Researcher: One phenylalanine, in a loop of the target, is surrounded by several side chains of our starting nanobody. The target is a bacterial (2Fe-2S) ferredoxin domain-containing protein, with this sequence: MNYRYGEYVMTIAICIGSSCHLKGSEELVTMFEKAIEENGLQDRIELVGSFCLSRCNREGVTIKVDDKIYPGINRENFGLFFRDVILTQFK

The nanobody starts as: QVQLQESGGGLVQTGGSLRLSCKASGRTSRINVMAWSRQAPGKQREFVASILVRRGSTYYSGSVKGRFTVSRDNAKETVYLQMNDLKPEDSAVYYCAAIVLVLRGSGSRFEIYWGRGTQVTVSS

Structure prediction before any mutation:
Amino acid sequence: MNYRYGEYVMTIAICIGSSCHLKGSEELVTMFEKAIEENGLQDRIELVGSFCLSRCNREGVTIKVDDKIYPGINRENFGLFFRDVILTQFK
Amino acid sequence: QVQLQESGGGLVQTGGSLRLSCKASGRTSRINVMAWSRQAPGKQREFVASILVRRGSTYYSGSVKGRFTVSRDNAKETVYLQMNDLKPEDSAVYYCAAIVLVLRGSGSRFEIYWGRGTQVTVSS
Repeated sequence: MNYRYGEYVMTIAICIGSSCHLKGSEELVTMFEKAIEENGLQDRIELVGSFCLSRCNREGVTIKVDDKIYPGINRENFGLFFRDVILTQFK
Repeated sequence: QVQLQESGGGLVQTGGSLRLSCKASGRTSRINVMAWSRQAPGKQREFVASILVRRGSTYYSGSVKGRFTVSRDNAKETVYLQMNDLKPEDSAVYYCAAIVLVLRGSGSRFEIYWGRGTQVTVSS
């Protein structure tokens, strides 16, 4: 159920499990919160933590957007990911 | 600060059922996810099930899907794990977790609070 009062509400889950964790998840949490705030999406995106579902790798953190899983998200690709995967859902 | 207390563990025969409870206390209004994990001797702790507090969406590991159900009683700030059709490989210490998003001016992070665990033993 992705809607509240007829508005789409996206859930972004950031993997925080022990293997994905320390290398970039805290930095990504900050980057997501900042990007959400800068785009005025605080009421339309819920950022939650999630335990790793065995999709962690060295390339980056696993992110789940509603029902879709995106492994390998990191500082270098965050901007394109947010623009191309997240923001496009709110046009 | 969030405190978590599990209960409901015990010894049960293969094919049996147990219901675990986890009561949250303290600053519970900021919890956005409640989860269950388990750890068998000599193994790493593994994800079992989770529930999003606001939306109520539930998620399960493949090994328990169809047999376990996570649910939450908002009024009691309690999450449950109903475990049916139990197997010896389900034997483990089961841990409750609460995930809180901490917002700060200079950065944000998730904090994880763990319970002390409750032992589940499934006999052949």

Modeller: That is the target's F51, and the binder's A35, F47, A97, I99, I112 and W114 all lie against it. Numbering runs sequentially along each chain, without an antibody scheme. All the structures and outcomes we discuss are computed, and none has been measured.

Researcher: What does V100T+L103I do in the binder's CDR3?

Modeller: V100 has no consistent contact with the target, and L103 only grazes its helix residue E33. Predicted binding is improved, and this variant becomes the current lead. I103 rests against E33, while T100 still has no regular partner. Isoleucine's branching may suit the helix surface, though the two mutations cannot be credited separately.

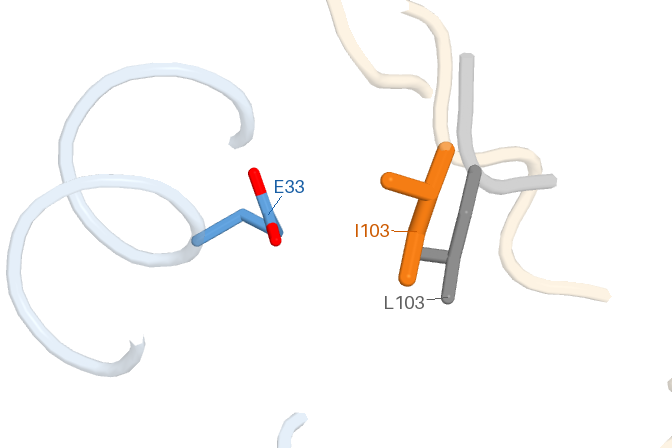
L103I beside the target's E33, with the old side chain gray, the new one orange and target residues blue. The close-ups each come from a single predicted structure, whose polar contacts are dashed; the discussion ignores those that don't recur across predictions.

Researcher: And V33S+L101I on that lead?

Modeller: V33 in CDR1 leans on the target's strand at V48, and L101 in CDR3 on its L47. The modelled interaction gets much weaker. S33 hydrogen-bonds to the backbone of the target's G49 and I101 touches both L47 and V48, but the binder's F110 loses L47. Either mutation might disturb the fit along the strand.

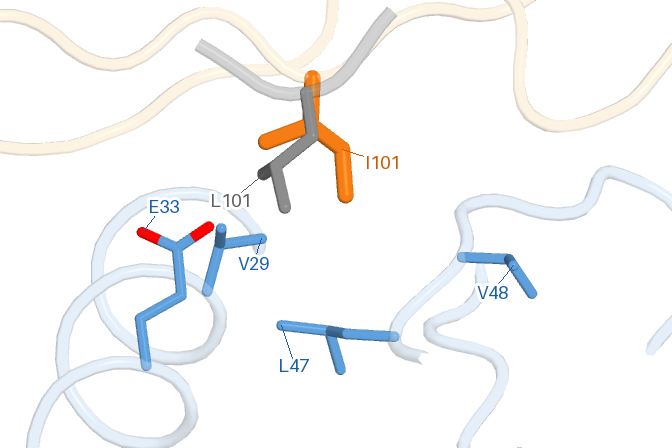
L101I with the target's V29, E33, L47 and V48.

Researcher: The binder's R54, in CDR2, sits near a like charge, the target's R4. What about R54G+G105L?

Modeller: The other residue, G105 in CDR3, just brushes the target's K34. This variant comes out behind in the prediction. Neither new residue holds a contact, and the binder's R55 slips off the target's V9. Any relief from repulsion may be outweighed by changing where the loops have a flexible glycine.

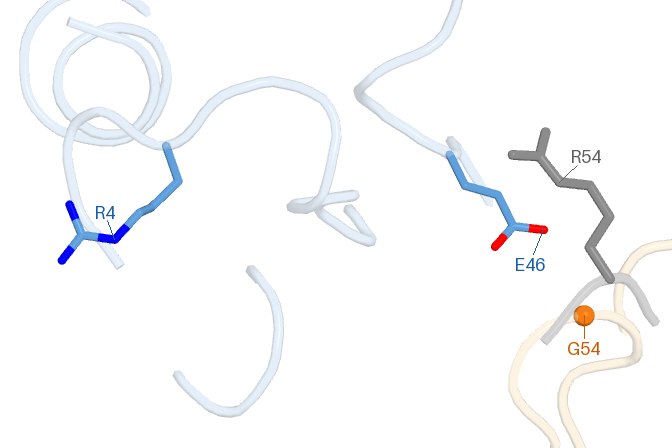
R54G with the target's R4 and E46.

Researcher: How does F110N fare?

Modeller: F110 in CDR3 nestles between the target's helix and strands, against I14, I16, V29, L47, V48 and G49. The variant is predicted to bind far worse, and the model cannot place it reliably. A small polar amide is probably a poor substitute for a large ring on this hydrophobic patch.

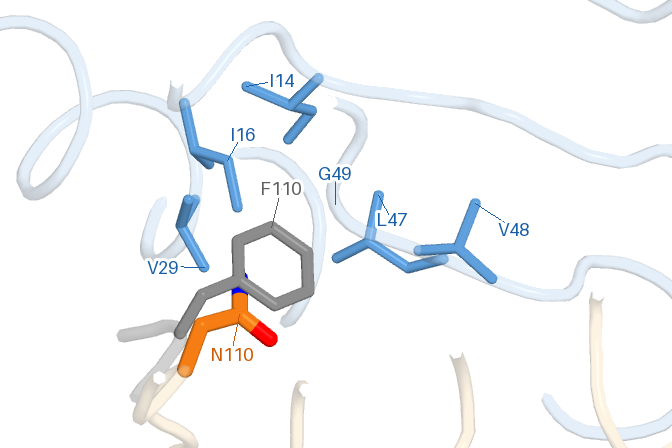
F110N laid onto the earlier design's pose, with the target's I14, I16, V29, L47, V48 and G49.

Researcher: Histidine also has a ring. What happens with F110H?

Modeller: It replaces the same phenylalanine on the same patch, and predicted binding is sharply reduced. No trustworthy pose emerges. Histidine's ring is smaller and carries polar nitrogens, so being aromatic seems not to be enough.

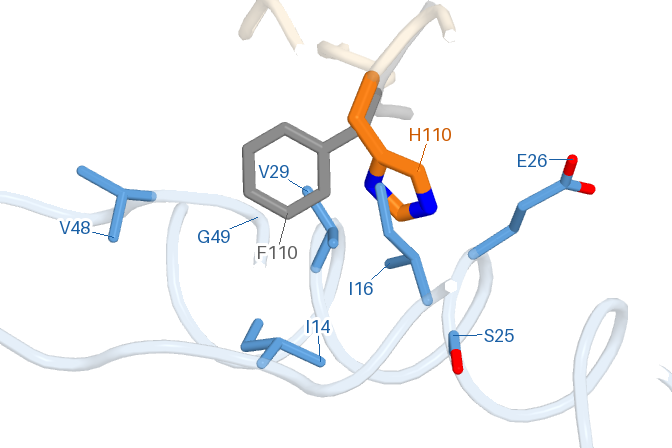
F110H with target residues including I14, I16, E26 and V29.

Researcher: What about R55L+F110R?

Modeller: In the lead, R55 of CDR2 hydrogen-bonds to the target's N2, T11 and V9 backbone, and forms a salt bridge with its E46. F110 covers the hydrophobic patch. The variant is far less likely to bind, by the model, and its placement is uncertain. Leucine cannot make those polar bonds and arginine brings charge to a greasy surface, so both could contribute.

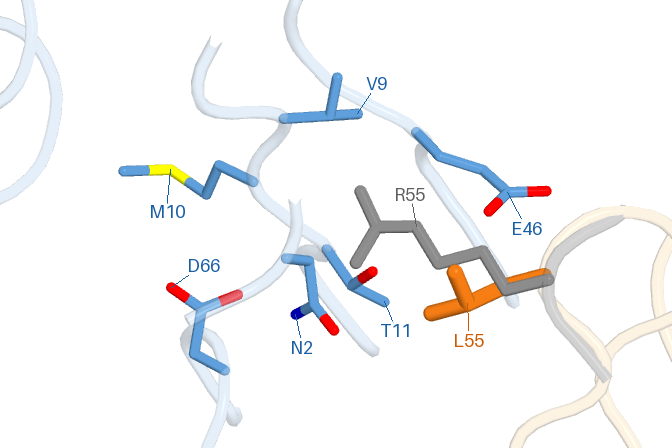
R55L laid onto the earlier design's pose, with target residues including N2, V9, T11 and E46.

Researcher: In CDR1, what does N32S do?

Modeller: N32 hydrogen-bonds to the backbone of the target's L47 and lies against V48. With serine, the modelled interaction gets much weaker. S32 still touches V48 but lacks the hydrogen bond, and the binder's S108 leaves the target's E33. Serine is probably too short to reach the strand's backbone as the amide does.

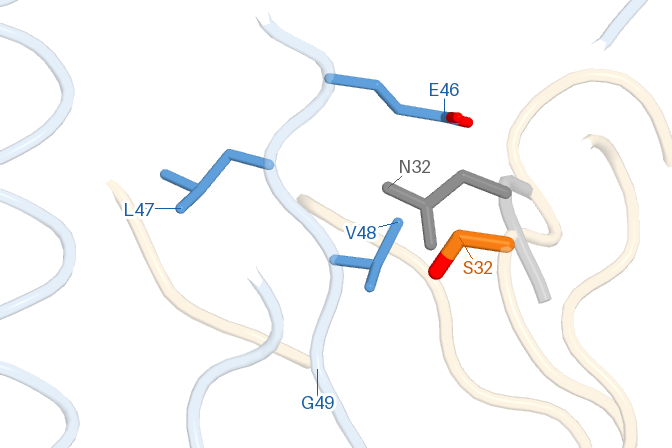
N32S with the target's E46, L47, V48 and G49.

Researcher: And R55T alone?

Modeller: It replaces the arginine that links to the target's N2, V9, T11 and E46. The variant is predicted to bind worse. T55 only rests against N2, without the hydrogen bonds or salt bridge, which suggests that length and positive charge are useful here.

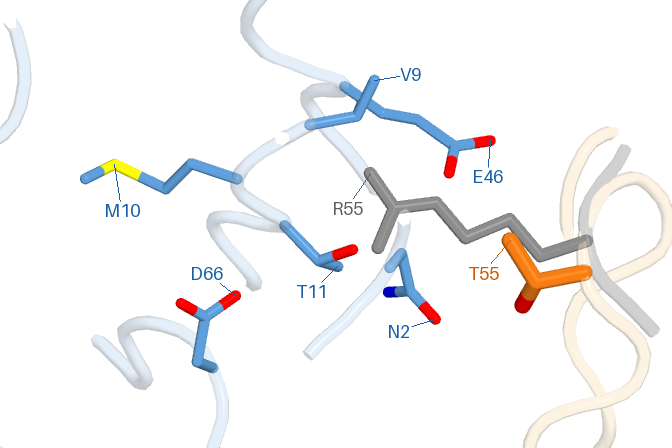
R55T with target residues including N2, V9, T11 and E46.

Researcher: How about A35Y+G105V?

Modeller: A35 in CDR1 touches the target's F51, and G105 skims its K34. The pair comes out behind in the prediction. Y35 hydrogen-bonds to the target's S50 and to the backbone of G49 and F51, while V105 finds no partner. However, the binder's F47 loses F51 and its L101 loses L47. Tyrosine may crowd its neighbours, or the lost glycine may be the cost.

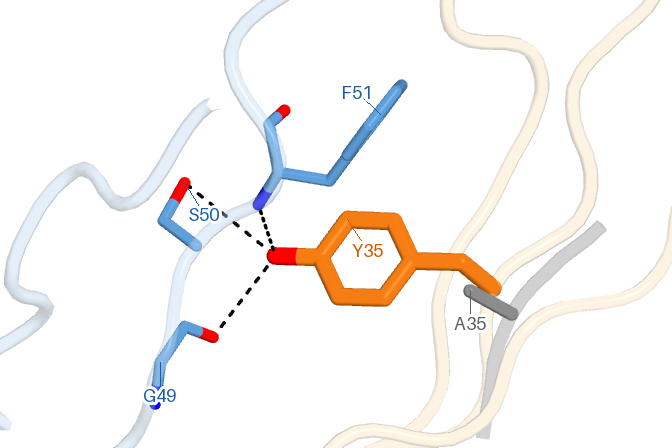
A35Y with the target's G49, S50 and F51.

Researcher: What is the result of L52E+I112P?

Modeller: L52 in CDR2 lies on the target's V48, and I112 in CDR3 on its I16 and F51. Predicted binding is greatly reduced. P112 makes no lasting contact, E52 hardly reaches the target's T11 and V48, and the binder's R55 shifts toward the target's D66 and D67. Proline could both remove hydrophobic packing and distort the loop, although this pair does not isolate it.

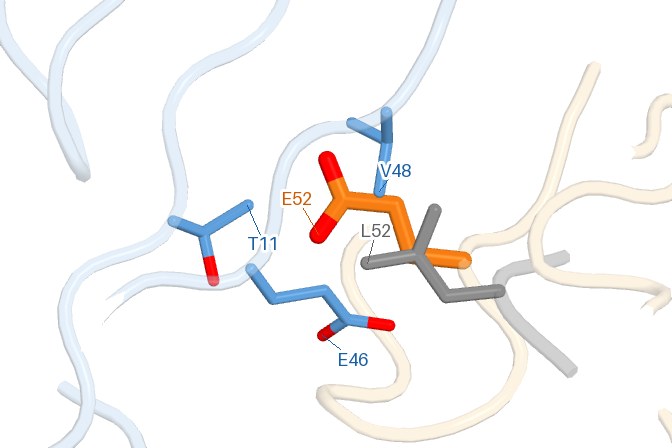
L52E with the target's T11, E46 and V48.

Researcher: And F110D?

Modeller: The phenylalanine again gives up its place among the target's I14, I16, V29 and the strand from L47 to G49. By the model, the variant is much less likely to bind, and it has no dependable pose. Burying a short, charged side chain there is presumably costly, in line with the other polar replacements.

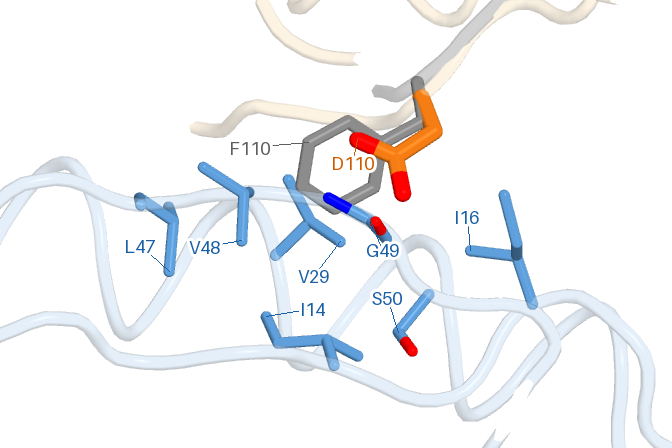
F110D laid onto the earlier design's pose, with target residues including I14, I16, V29 and L47.

Researcher: What does N32P+G105W give?

Modeller: N32 holds the target's L47 backbone and touches V48, while G105 is at the fringe near K34. The modelled interaction gets far weaker. Neither new residue keeps a contact, and the binder's R55 loses hydrogen bonds to the target's V9 and T11. Proline cannot replace the amide's bond, which fits the serine result. Tryptophan may also contribute, but position 105 is never changed alone.

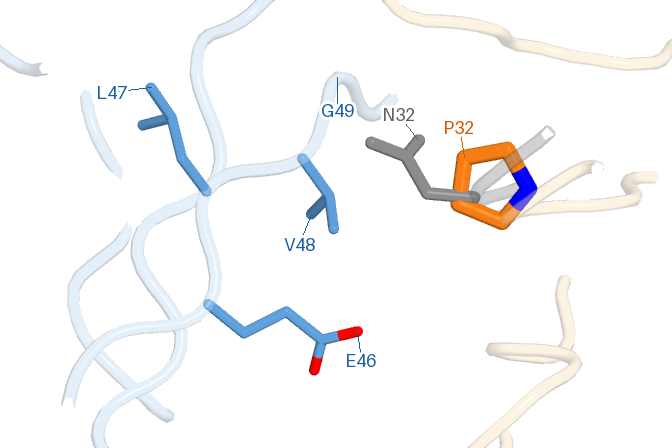
N32P with the target's E46, L47, V48 and G49.

Researcher: I112F exchanges one hydrophobic residue for another. How does it do?

Modeller: I112 sits against the target's I16 and F51. The variant is predicted to bind much worse. F112 touches the same residues, and the only contact lost is between the binder's R55 and the target's V9. The contacts do not explain so large a drop; perhaps the ring fits the space poorly.

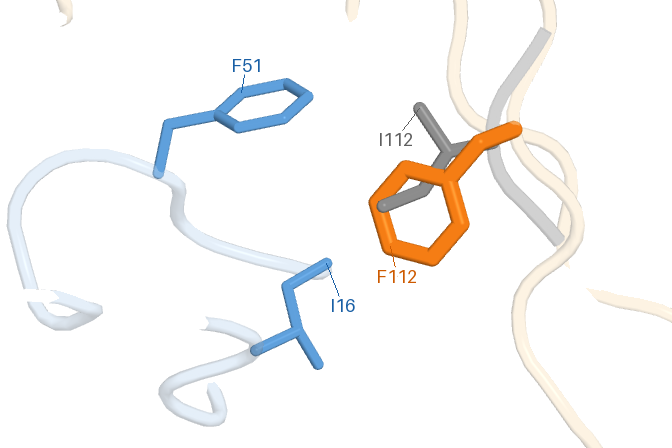
I112F with the target's I16 and F51.

Researcher: What about V33T?

Modeller: V33 rests on the target's V48. Threonine comes out ahead in the prediction and joins the current lead. T33 hydrogen-bonds to the backbone of the target's G49, as does the binder's N32 now. R55 trades its hydrogen bonds to the target's V9 and T11 for a salt bridge with D66. Threonine probably helps by adding a hydroxyl while keeping valine's branched shape. Serine makes the same bond, so its variant may suffer from the missing methyl or from L101I.

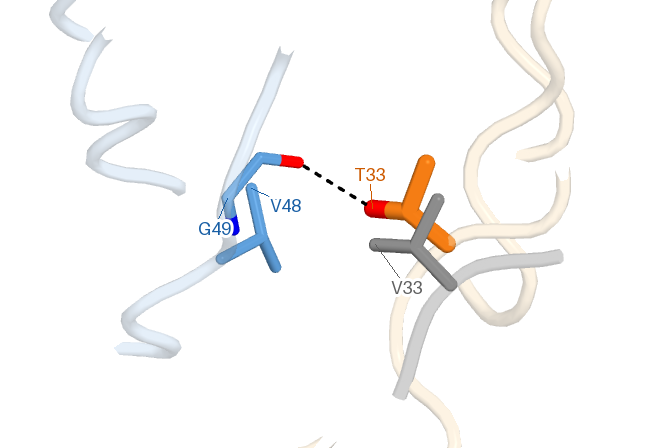
V33T with the target's V48 and G49.

Researcher: On this lead, what does S108A do?

Modeller: S108 in CDR3 touches the target's E33 and hydrogen-bonds through its backbone to T30. Predicted binding is essentially unchanged, so the lead keeps serine. A108 preserves both contacts and also touches the target's V29. The hydroxyl seems dispensable, as expected for a bond made by the backbone.

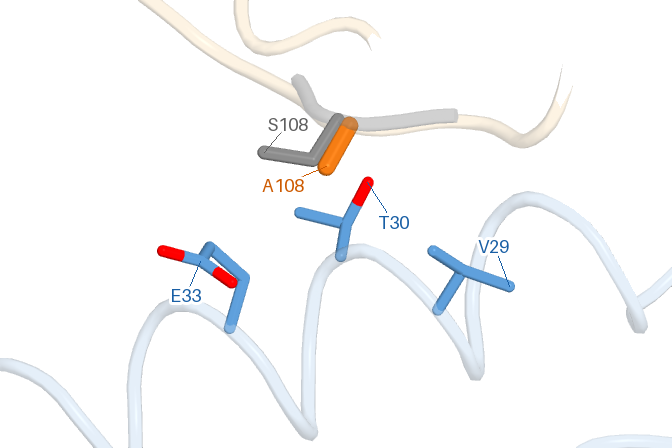
S108A with the target's V29, T30 and E33.

Researcher: And L52E by itself?

Modeller: L52 still lies on the target's V48. The modelled interaction gets stronger, and the mutation enters the current lead. E52 stays against V48, while the binder's R54 gains a salt bridge with the target's E46 and R55 settles against its D66. Glutamate may help position these nearby arginines. That points toward proline as the problem in L52E+I112P, although that variant also lacks T33.

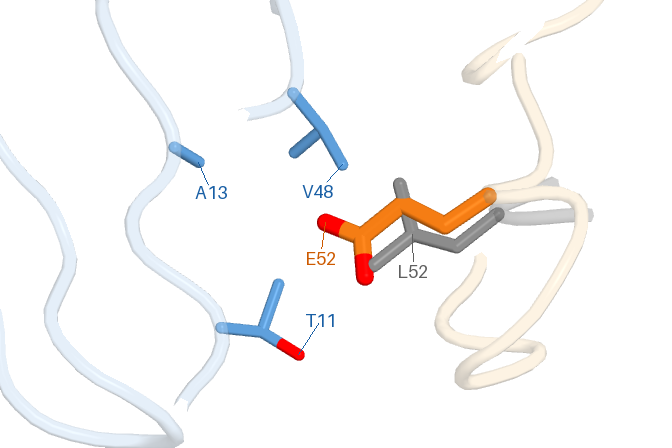
L52E with the target's T11, A13 and V48.

Researcher: How does R54Y+I99Y fare?

Modeller: R54 now pairs with the target's E46, and I99 in CDR3 fits against its I16, G49 and F51. The variant falls far behind in the prediction, with no credible pose. Tyrosine cannot form the salt bridge at 54 and may be too bulky at 99, but their effects cannot be separated.

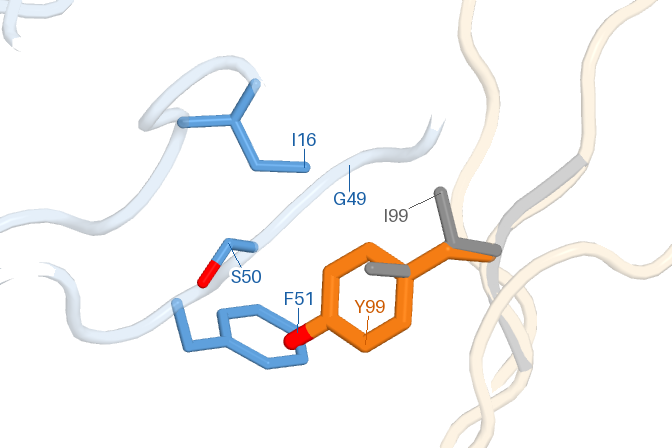
I99Y laid onto the earlier design's pose, with the target's I16, G49, S50 and F51.

Researcher: Which design is best overall?

Modeller: The one carrying V33T+L52E+V100T+L103I. It is predicted to bind far better than the start, with a confidently modelled interface. Its sequence is: QVQLQESGGGLVQTGGSLRLSCKASGRTSRINTMAWSRQAPGKQREFVASIEVRRGSTYYSGSVKGRFTVSRDNAKETVYLQMNDLKPEDSAVYYCAAITLVIRGSGSRFEIYWGRGTQVTVSS

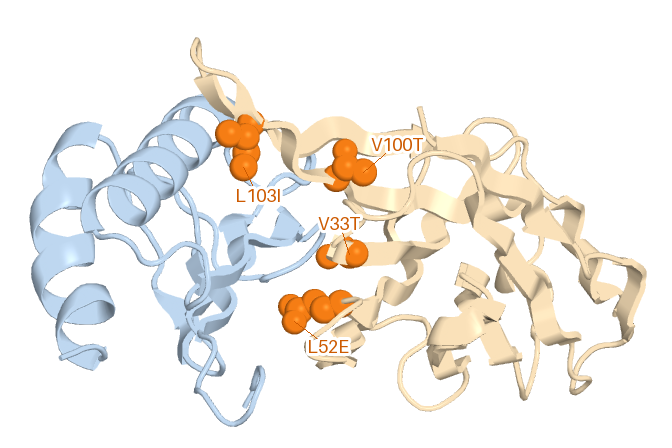
The final complex, with the target pale blue, the binder pale orange and side chains that differ from the start as orange spheres.

Researcher: So what does this target want from a binder?

Modeller: The predictions favor a hydrophobic centre. The binder's F110 covers the patch around the target's I14, I16 and V29, while I99 and I112 meet I16 and F51. The binder's A35, F47, A97 and W114 complete the ring around F51.

Along the target's strand, they favor hydrogen bonds to the G49 backbone, from asparagine at binder position 32 and threonine at 33. At the edge, they favor arginines at 54 and 55 facing the target's E46, D66 and D67, with glutamate nearby at 52. Against the helix, the lead has isoleucine at 103, and 108 accepts serine or alanine.

They argue against polar or charged residues at 110, shorter side chains at 32 or 55, and phenylalanine at 112. Prolines at 32 or 112, tyrosines at 35 or 99, and replacements of G105 also look unfavorable, though that evidence comes only from paired mutations.